Fitting a minibinder to a DUF6881 protein

The site on this DUF6881 domain-containing protein from Thermoactinomycetaceae mixes acidic loops with aromatic side chains. A binder has to cover the rings, which favor nonpolar company, without stranding the nearby carboxylates away from water or a polar partner.

Target sequence: MAKEIATFTYVSVDWIHSHPDEPYKFFCELDSQRYETRKLVFYKNEAVGYASEHVEHLDFLSPEPYPDDLQYIFDQSNDYEVFVGTEIGKEVFELLWDRYVK

Starting binder, 93 residues: SRRLREALREVRDSTDRLIDYWAENPPSPWFRMQSVSRRARQLDHNFREIAADEGGPDAELAAELRGEWQPAAATLDPRRMLAAAERLLARVE

This is the structural model for those sequences.
Amino acid sequence: MAKEIATFTYVSVDWIHSHPDEPYKFFCELDSQRYETRKLVFYKNEAVGYASEHVEHLDFLSPEPYPDDLQYIFDQSNDYEVFVGTEIGKEVFELLWDRYVK
Amino acid sequence: SRRLREALREVRDSTDRLIDYWAENPPSPWFRMQSVSRRARQLDHNFREIAADEGGPDAELAAELRGEWQPAAATLDPRRMLAAAERLLARVE
């Protein structure tokens, strides 16, 4: 039996921190099991990374799924790092993907 | 083997800075996994690219180093990964 019809959720995550090497923002396409299938990553030095099953540039797909509730992402925040997760539209993600991925 | 040294130094230094940063700024488990995984995969990716350049002077060595990196990378333990990167870097200095 097929487990689910393929559906995607799109999220934007802001990452507020002071580490110079870690990203400050990423955009993710998540499958029905909430694993990343495409990802764009923005670094403080203005580099942009991206990943899918076909390409990898300056980042990689996460081995862990995202939780069902974006509040869990906020709850990862502590005194040192703040995460802000937001659902976004497919069209927003596609425009960004087309702009940055060769 | 300049490309190999640069790839190794980059991950060695980045991993060392991450360990130092986290000593004062403990991360959440989810975030720790993301950051460690990226470094583990970055060196593997760099070795893979150098190995795939079959006309390049370092292709065979890159493939060998990749095989030696993978066990440490699989642990996702930044201290073990740092130690492995240091050992491999010493071999290509």
């Amino acid at each position: 039996m097929a487990k689910e019809i393929a559906t995607f959720t799109y999220v934007s995550v802001d990452w507020i921190h002071s580490h110079p090497d870690e990203p400050y923002k990423f955009f993710c396409e998540l499958d029905s099991q909430r694993y990343e299938t495409r990802k764009l990553v923005f670094y403080k030095n203005e580099a942009v990374g991206y990943a899918s099953e076909h390409v990898e540039h300056l980042d990689f797909l996460s081995p862990e799924p995202y939780p069902d509730d974006l509040q869990y992402i906020f709850d990862q925040s502590n005194d040192y790092e703040v995460f802000v997760g937001t659902e976004i539209g497919k069209e927003v993600f596609e425009l960004l993907w087309d702009r940055y991925v060769k | 083997s300049r490309r190999l040294r640069e790839a190794l130094r980059e991950v060695r230094d980045s991993t060392d800075r991450l360990i130092d940063y986290w000593a004062e700024n403990p991360p959440s488990p989810w975030f720790r996994m993301q950051s460690v995984s990226r470094r583990a995969r970055q060196l593997d990716h760099n070795f893979r690219e150098i190995a795939a350049d079959e006309g390049g002077p370092d292709a065979e060595l890159a493939a060998e180093l990749r095989g030696e990196w993978q066990p440490a990378a699989a642990t996702l333990d930044p201290r073990r990964m740092l130690a492995a990167a240091e050992r491999l870097l010493a071999r290509v200095e």

The binder's second helix made most of the initial contacts, helped by its first helix and the loop between them. All structures and changes in binding described here came from computation, and no measurement confirmed them. Each round tested swaps on the current lead, beginning with the starting binder.

Round 1 changed the binder's Asn25 to His and Arg41 to Gln. Loop residue Asn25 had rested on target Tyr80, while Arg41, in the second helix, lay against target Phe60 and hydrogen-bonded to the Leu61 backbone. The calculation favored the pair, and both were carried forward. The new side chains kept the same aromatic partners, though the backbone bond was absent from this model. The contacts did not explain the gain, and neither swap could be credited alone.

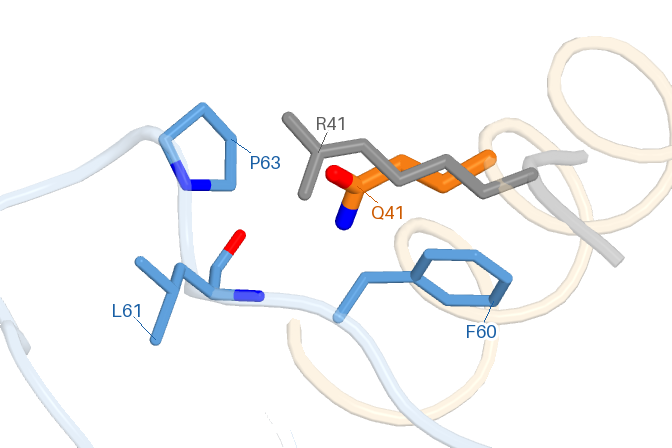
Arg41 to Gln beside target Phe60, Leu61 and Pro63, with the old side chain in gray, the new one in orange and target residues in blue. Throughout, dashed lines are the polar contacts of just the one model drawn; the discussion ignores those that don't recur across predictions.

Round 2 swapped Phe31 to Gly, early in the binder's second helix, where the ring had pressed on target Trp15, Glu22 and Glu81. This was favored and joined the current lead. Glycine hardly reached the target, but binder Trp30 gained contact with target Val13 and Gln76, and binder Gln34 with target Trp15. Removing the ring probably let its neighbors settle closer.

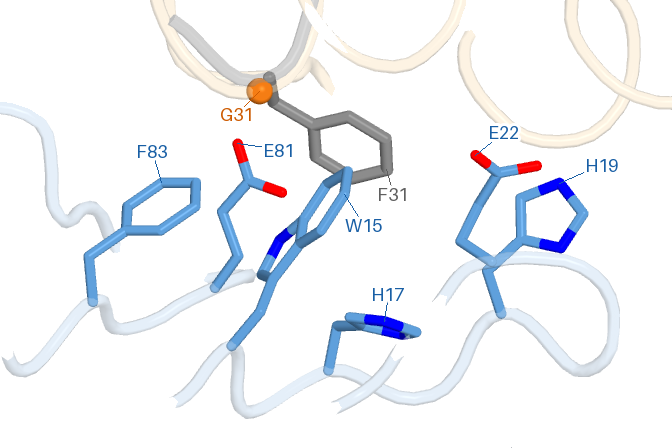
Phe31 to Gly among target Trp15, His19, Glu22, Glu81 and Phe83.

In round 3, binder His45 to Asn replaced a second-helix residue that touched target Phe60 and hydrogen-bonded to Glu56. The calculation disfavored it. Asparagine still met Phe60 but lost the bond, perhaps for lack of reach, and binder Arg38 also lost polar contacts.

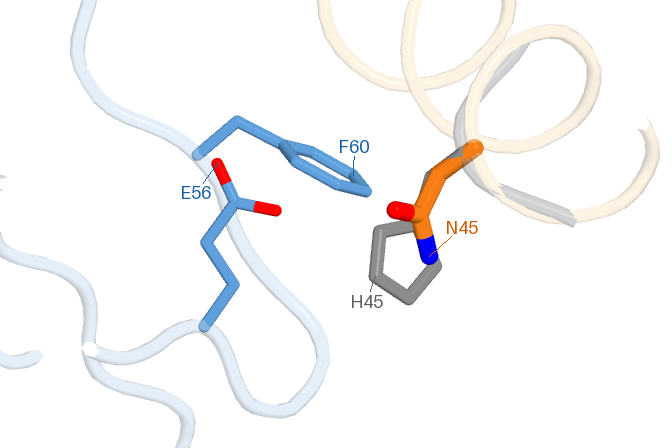
His45 to Asn near target Glu56 and Phe60.

Round 4 tried Ser35 to Asp, midway along the binder's second helix, where the hydroxyl had bonded to target Glu22. The swap was disfavored. Aspartate lay against target Trp15 and Glu22, so a larger, negative group sat beside another carboxylate. Repulsion was a likely cost, possibly along with crowding.

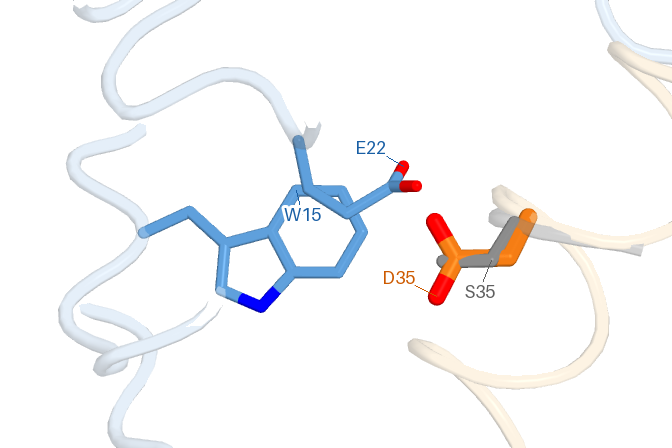
Ser35 to Asp beside target Trp15 and Glu22.

Round 5 moved to the binder's first helix with Arg17 to Phe, at a position that had formed a salt bridge with target Asp21. The calculation was indifferent, and the current lead stayed. The ring rested on target His19 and Pro20, and that packing may have offset the lost charge pair.

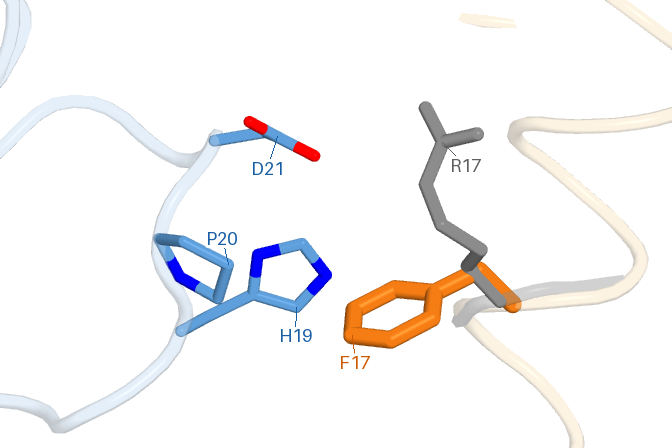
Arg17 to Phe by target His19, Pro20 and Asp21.

Round 6 combined the binder swaps Trp30 to His and Gln41 to Met. Trp30, near the start of the second helix, had nestled among target Val13, Phe26, Tyr66, Ile73, Gln76 and Phe83, its backbone bonded to Gln76. Gln41 touched target Phe60 and, in the current lead's model, bonded to the Leu61 backbone. The combination was disfavored. Histidine retained only Tyr66, Ile73 and Phe83, while methionine lay on Phe60 and target Pro63 without the bond. Poorer coverage of the hydrophobic patch was a plausible cause, but the two effects were not separated.

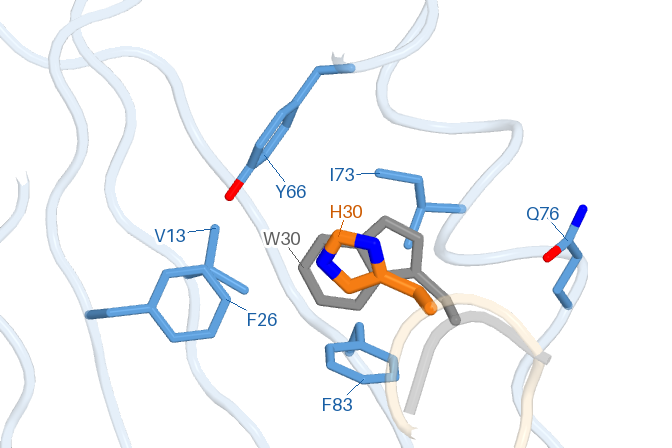
Trp30 to His among target Val13, Phe26, Tyr66, Ile73, Gln76 and Phe83.

Round 7 paired Pro26 to Ser with Arg48 to Leu. In the binder's loop, Pro26 had touched target Tyr80 and made a backbone bond to Asn78; far along the second helix, Arg48 had paired with target Glu56. The calculation disfavored this design. Serine kept the loop contacts, whereas leucine found no lasting partner. The lost salt bridge may have mattered, though so may a looser loop without proline.

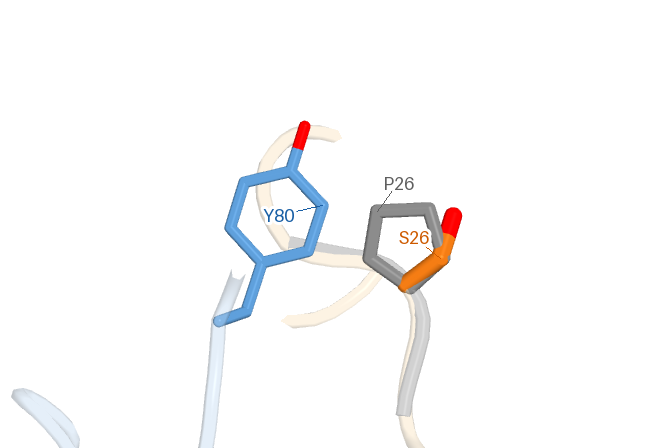
Pro26 to Ser next to target Tyr80.

Round 8 tested binder Tyr21 to Phe, in the first helix. Tyrosine had leaned on target Ser18 and His19 and bonded to the His19 backbone. The computed standing was essentially unchanged, so tyrosine stayed. Phenylalanine kept the packing without the bond, suggesting that the hydroxyl added little.

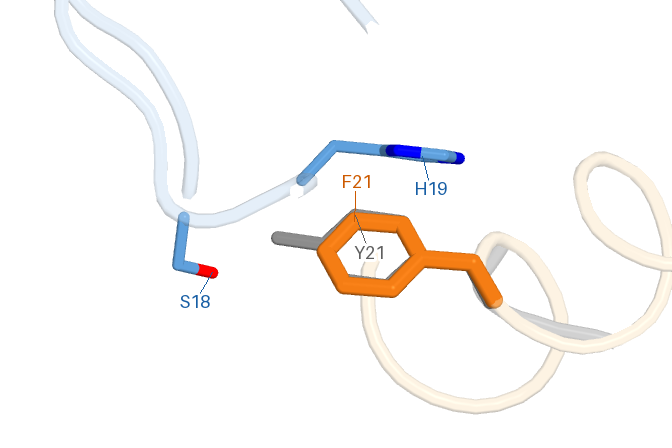
Tyr21 to Phe against target Ser18 and His19.

Round 9 made the binder swaps Trp30 to Met and Ser35 to Arg, replacing the indole in the patch around target Phe83 and the hydroxyl bonded to target Glu22. The result was strongly disfavored. Methionine kept target Ile73, Gln76 and Phe83 but lost Val13, Phe26 and Tyr66. Arginine met target Trp15 and formed salt bridges with Glu22 and Glu81, while binder Arg17 lost its own bridge. Added bulk at position 35 may have displaced the binder, though the methionine could equally have been responsible.

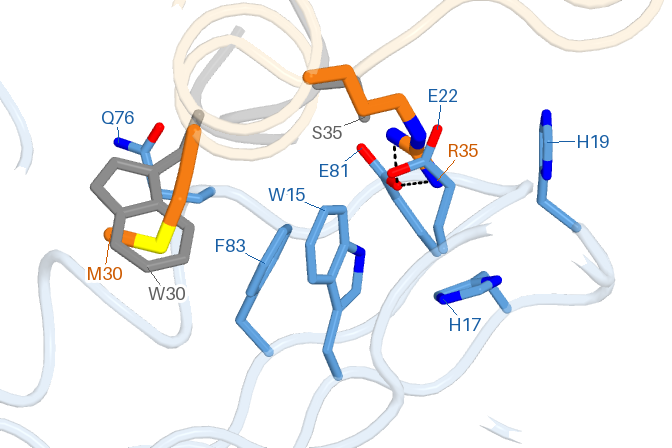
Trp30 to Met and Ser35 to Arg near target Trp15, Glu22, Gln76, Glu81 and Phe83.

Round 10 took binder His25 to Arg and Gln41 to Met. His25 had sat on target Tyr80, and Gln41 had engaged target Phe60 and the Leu61 backbone. The pair was neither favored nor disfavored and was set aside. Both aromatic contacts survived, though the backbone bond did not. Methionine at 41 thus seemed tolerable, which pointed tentatively to His30 as the problem in round 6.

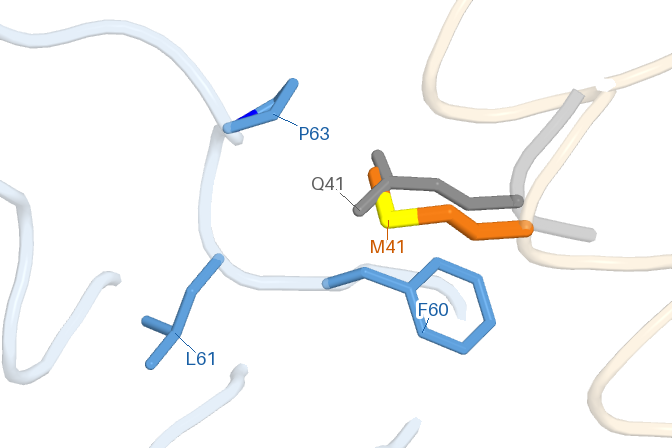
Gln41 to Met beside target Phe60, Leu61 and Pro63.

Round 11 changed Tyr21 to Arg and Glu24 to Asp in the binder's first helix. Tyr21 had contacted target Ser18 and His19, while Glu24 only grazed target Tyr80. The calculation saw no real difference, and neither was kept. Arginine touched His19 and formed a salt bridge with target Glu22, aspartate had no regular partner, and binder Pro26 lost its contacts. Gains and losses may have cancelled.

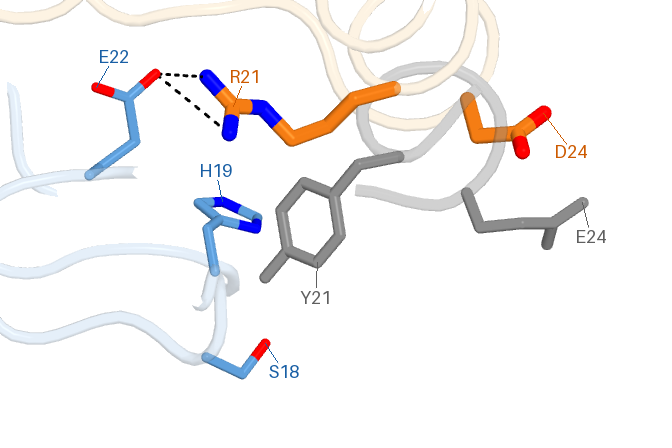
Tyr21 to Arg and Glu24 to Asp, with target Ser18, His19 and Glu22.

Round 12 tried Pro29 to Asn with Trp30 to Ser at the start of the binder's second helix. Proline had rested on target Gln76, and tryptophan had spanned the adjoining hydrophobic patch. The design came out about level with the current lead, which was retained. Asparagine scarcely touched Gln76, but serine bonded to it and still met target Phe83, and binder Ser28 gained a bond to the Gln76 backbone. These bonds may have compensated for the lost packing, so tryptophan was apparently not the only solution here.

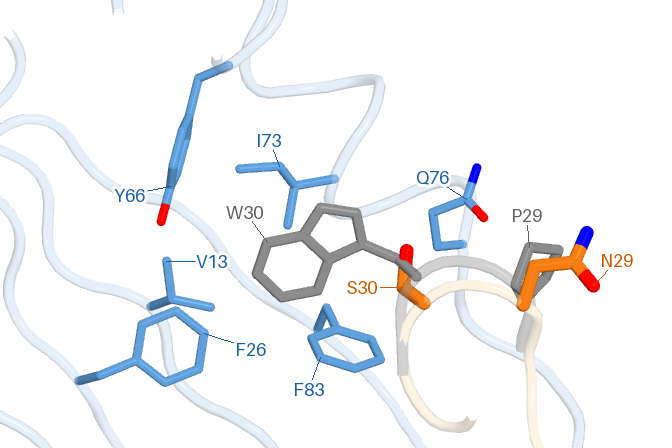
Trp30 to Ser and Pro29 to Asn among target Val13, Phe26, Tyr66, Ile73, Gln76 and Phe83.

Round 13 swapped binder Leu18 to Ser, at a first-helix position that only brushed target His19 and Glu22. The calculation strongly disfavored it. Serine gained a hydrogen bond to Glu22, and the interface contacts did not account for so large a drop. Leucine may have supported the binder's own fold, as nonpolar helix residues often do.

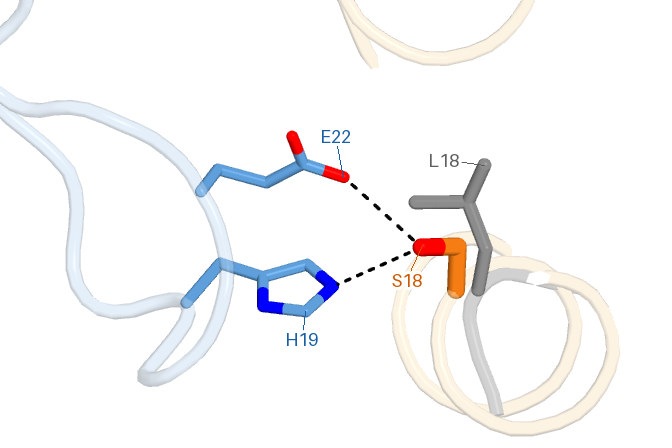
Leu18 to Ser near target His19 and Glu22.

In round 14, binder Gly31 to Leu altered a position in faint contact with target Trp15, Glu81 and Phe83. It was strongly disfavored. Leucine packed against Trp15 and Phe83, but binder Trp30 lost target Val13 and Gln76, and binder Pro26 lost its bond to target Asn78. As with the original phenylalanine, bulk here seemed to keep neighboring residues from seating well.

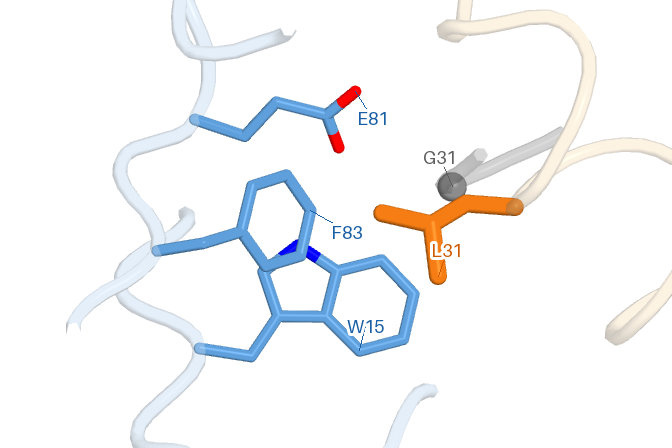
Gly31 to Leu beside target Trp15, Glu81 and Phe83.

Round 15 tested binder Pro29 to Ser, where the proline ring had lain on target Gln76. The calculation had no preference, so proline remained. The serine's backbone bonded to Gln76, and binder Trp30 exchanged target Val13 and Phe26 for Pro67, apparently an even trade.

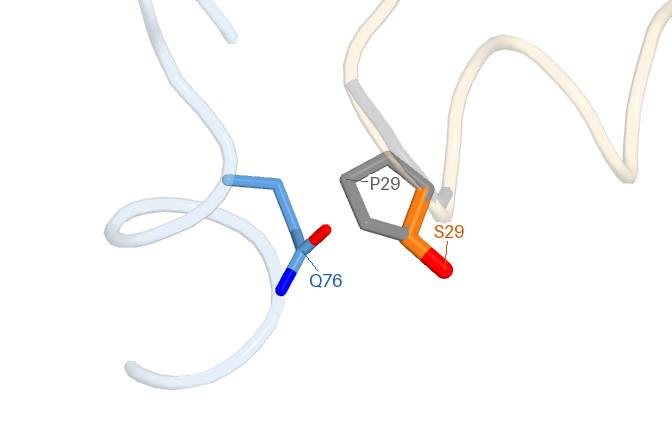
Pro29 to Ser next to target Gln76.

Round 16 swapped Gln34 to Ile in the binder's second helix, where glutamine had touched target Trp15. The calculation favored it, and this became the current lead. Isoleucine kept Trp15 and added target Phe26 and Phe83, with no contacts lost elsewhere. A branched hydrocarbon probably suited this aromatic cluster better than an amide, which needs polar partners when buried.

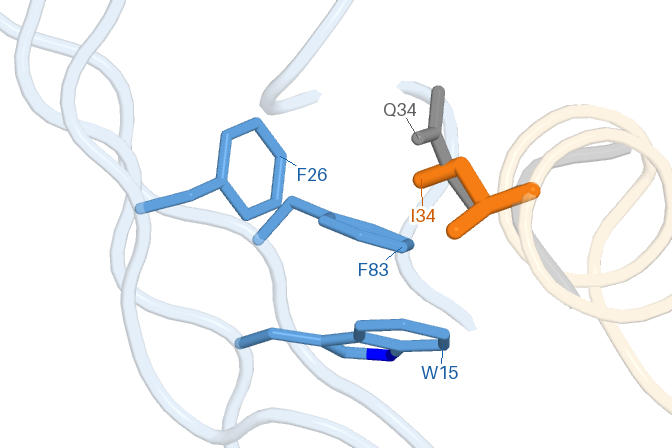
Gln34 to Ile against target Trp15, Phe26 and Phe83.

Round 17 tried binder Tyr21 to Ile, replacing the ring that lay on target Ser18 and His19 and bonded to the latter's backbone. The computed outcome was much the same, and the swap was dropped. Isoleucine touched only His19, and binder Pro26 lost its contacts. Every replacement tried at position 21 had kept His19, which may have been enough.

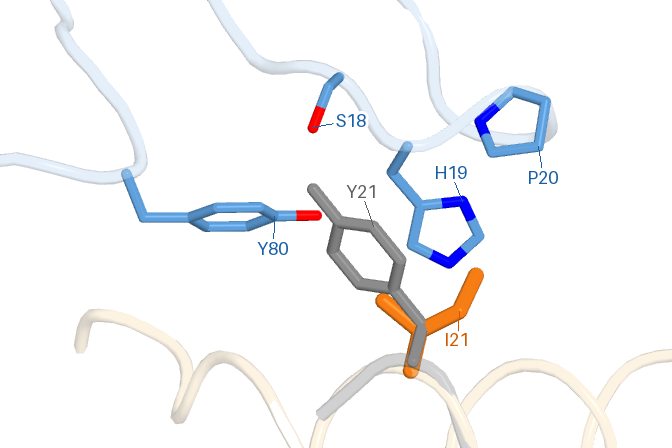
Tyr21 to Ile near target Ser18, His19, Pro20 and Tyr80.

Round 18 changed Arg38 to Lys, midway along the binder's second helix. Arginine had bonded to target Tyr43 and the Leu58 backbone and formed a salt bridge with Asp59. The calculation rated the two alike, leaving arginine in place. Lysine kept both hydrogen bonds and touched target Phe60, but missed Asp59. Either long, positive donor seemed able to serve.

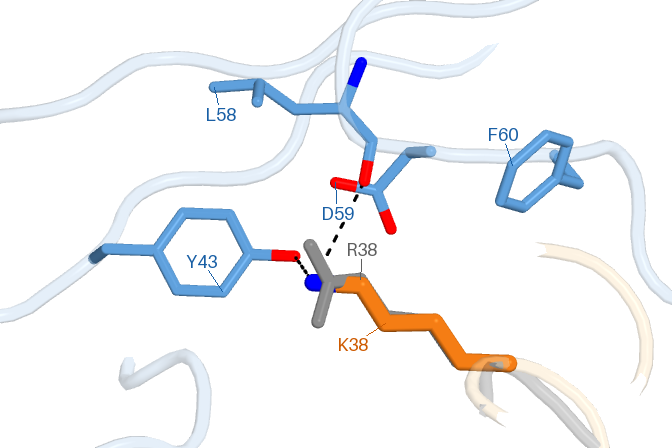
Arg38 to Lys among target Tyr43, Leu58, Asp59 and Phe60.

Round 19 tested binder His45 to Val, replacing the imidazole that lay on target Phe60 and bonded to Glu56. This was disfavored. Like asparagine earlier, valine kept Phe60 and lost Glu56, suggesting that the position needed to reach both.

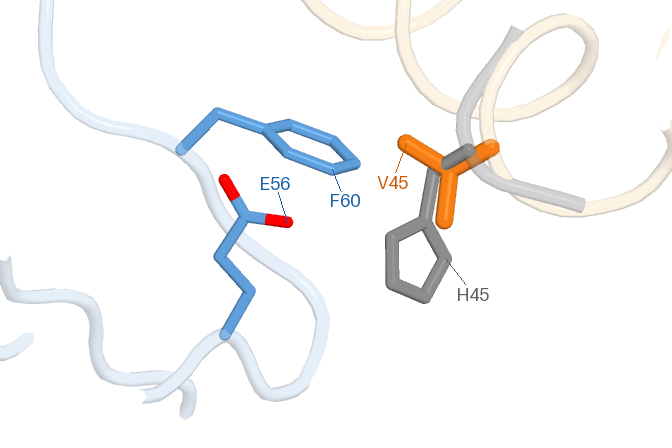
His45 to Val near target Glu56 and Phe60.

The best design overall came from round 16 and carried Asn25 to His, Phe31 to Gly, Gln34 to Ile and Arg41 to Gln. The calculation strongly favored it over the starting binder, and its interface was predicted with confidence.

Final sequence: SRRLREALREVRDSTDRLIDYWAEHPPSPWGRMISVSRRAQQLDHNFREIAADEGGPDAELAAELRGEWQPAAATLDPRRMLAAAERLLARVE

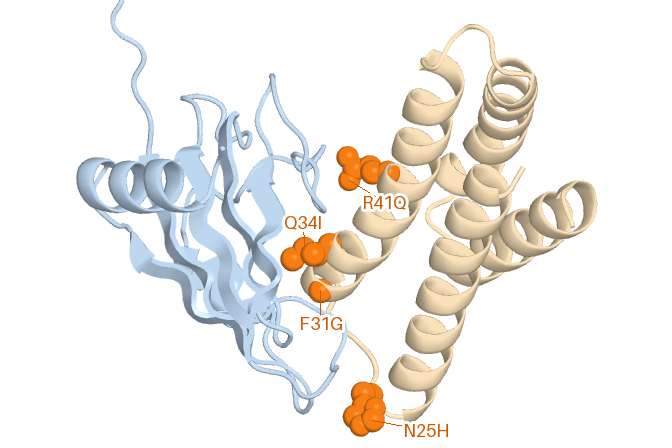
The whole final complex, with the target in pale blue, the binder in pale orange and side chains that differ from the start as orange spheres.

The predictions favored a binder that seated its second helix closely on the target's aromatic cluster. That meant glycine at binder position 31 and a nonpolar isoleucine at 34, against target Trp15, Phe26 and Phe83. Binder Trp30 covered the patch around target Tyr66, Ile73 and Gln76, although serine with Asn29 did about as well.

Along the acidic loops, the predictions favored well-placed donors on the binder: a small Ser35 for target Glu22, arginine or lysine at 38 for target Tyr43 and the Leu58 backbone, and His45 to bridge target Glu56 and Phe60. Binder Arg39 paired with target Glu22 but was never varied, and binder Arg48 and Pro26 appeared worth keeping, though they were tested only together. Binder positions 17, 21 and 29 tolerated the alternatives tried, as did 25 and 41 when changed jointly. The changes to avoid, by these predictions, were bulk at binder position 31, an acid and possibly any large residue at 35, shorter side chains at 45, and serine in place of Leu18.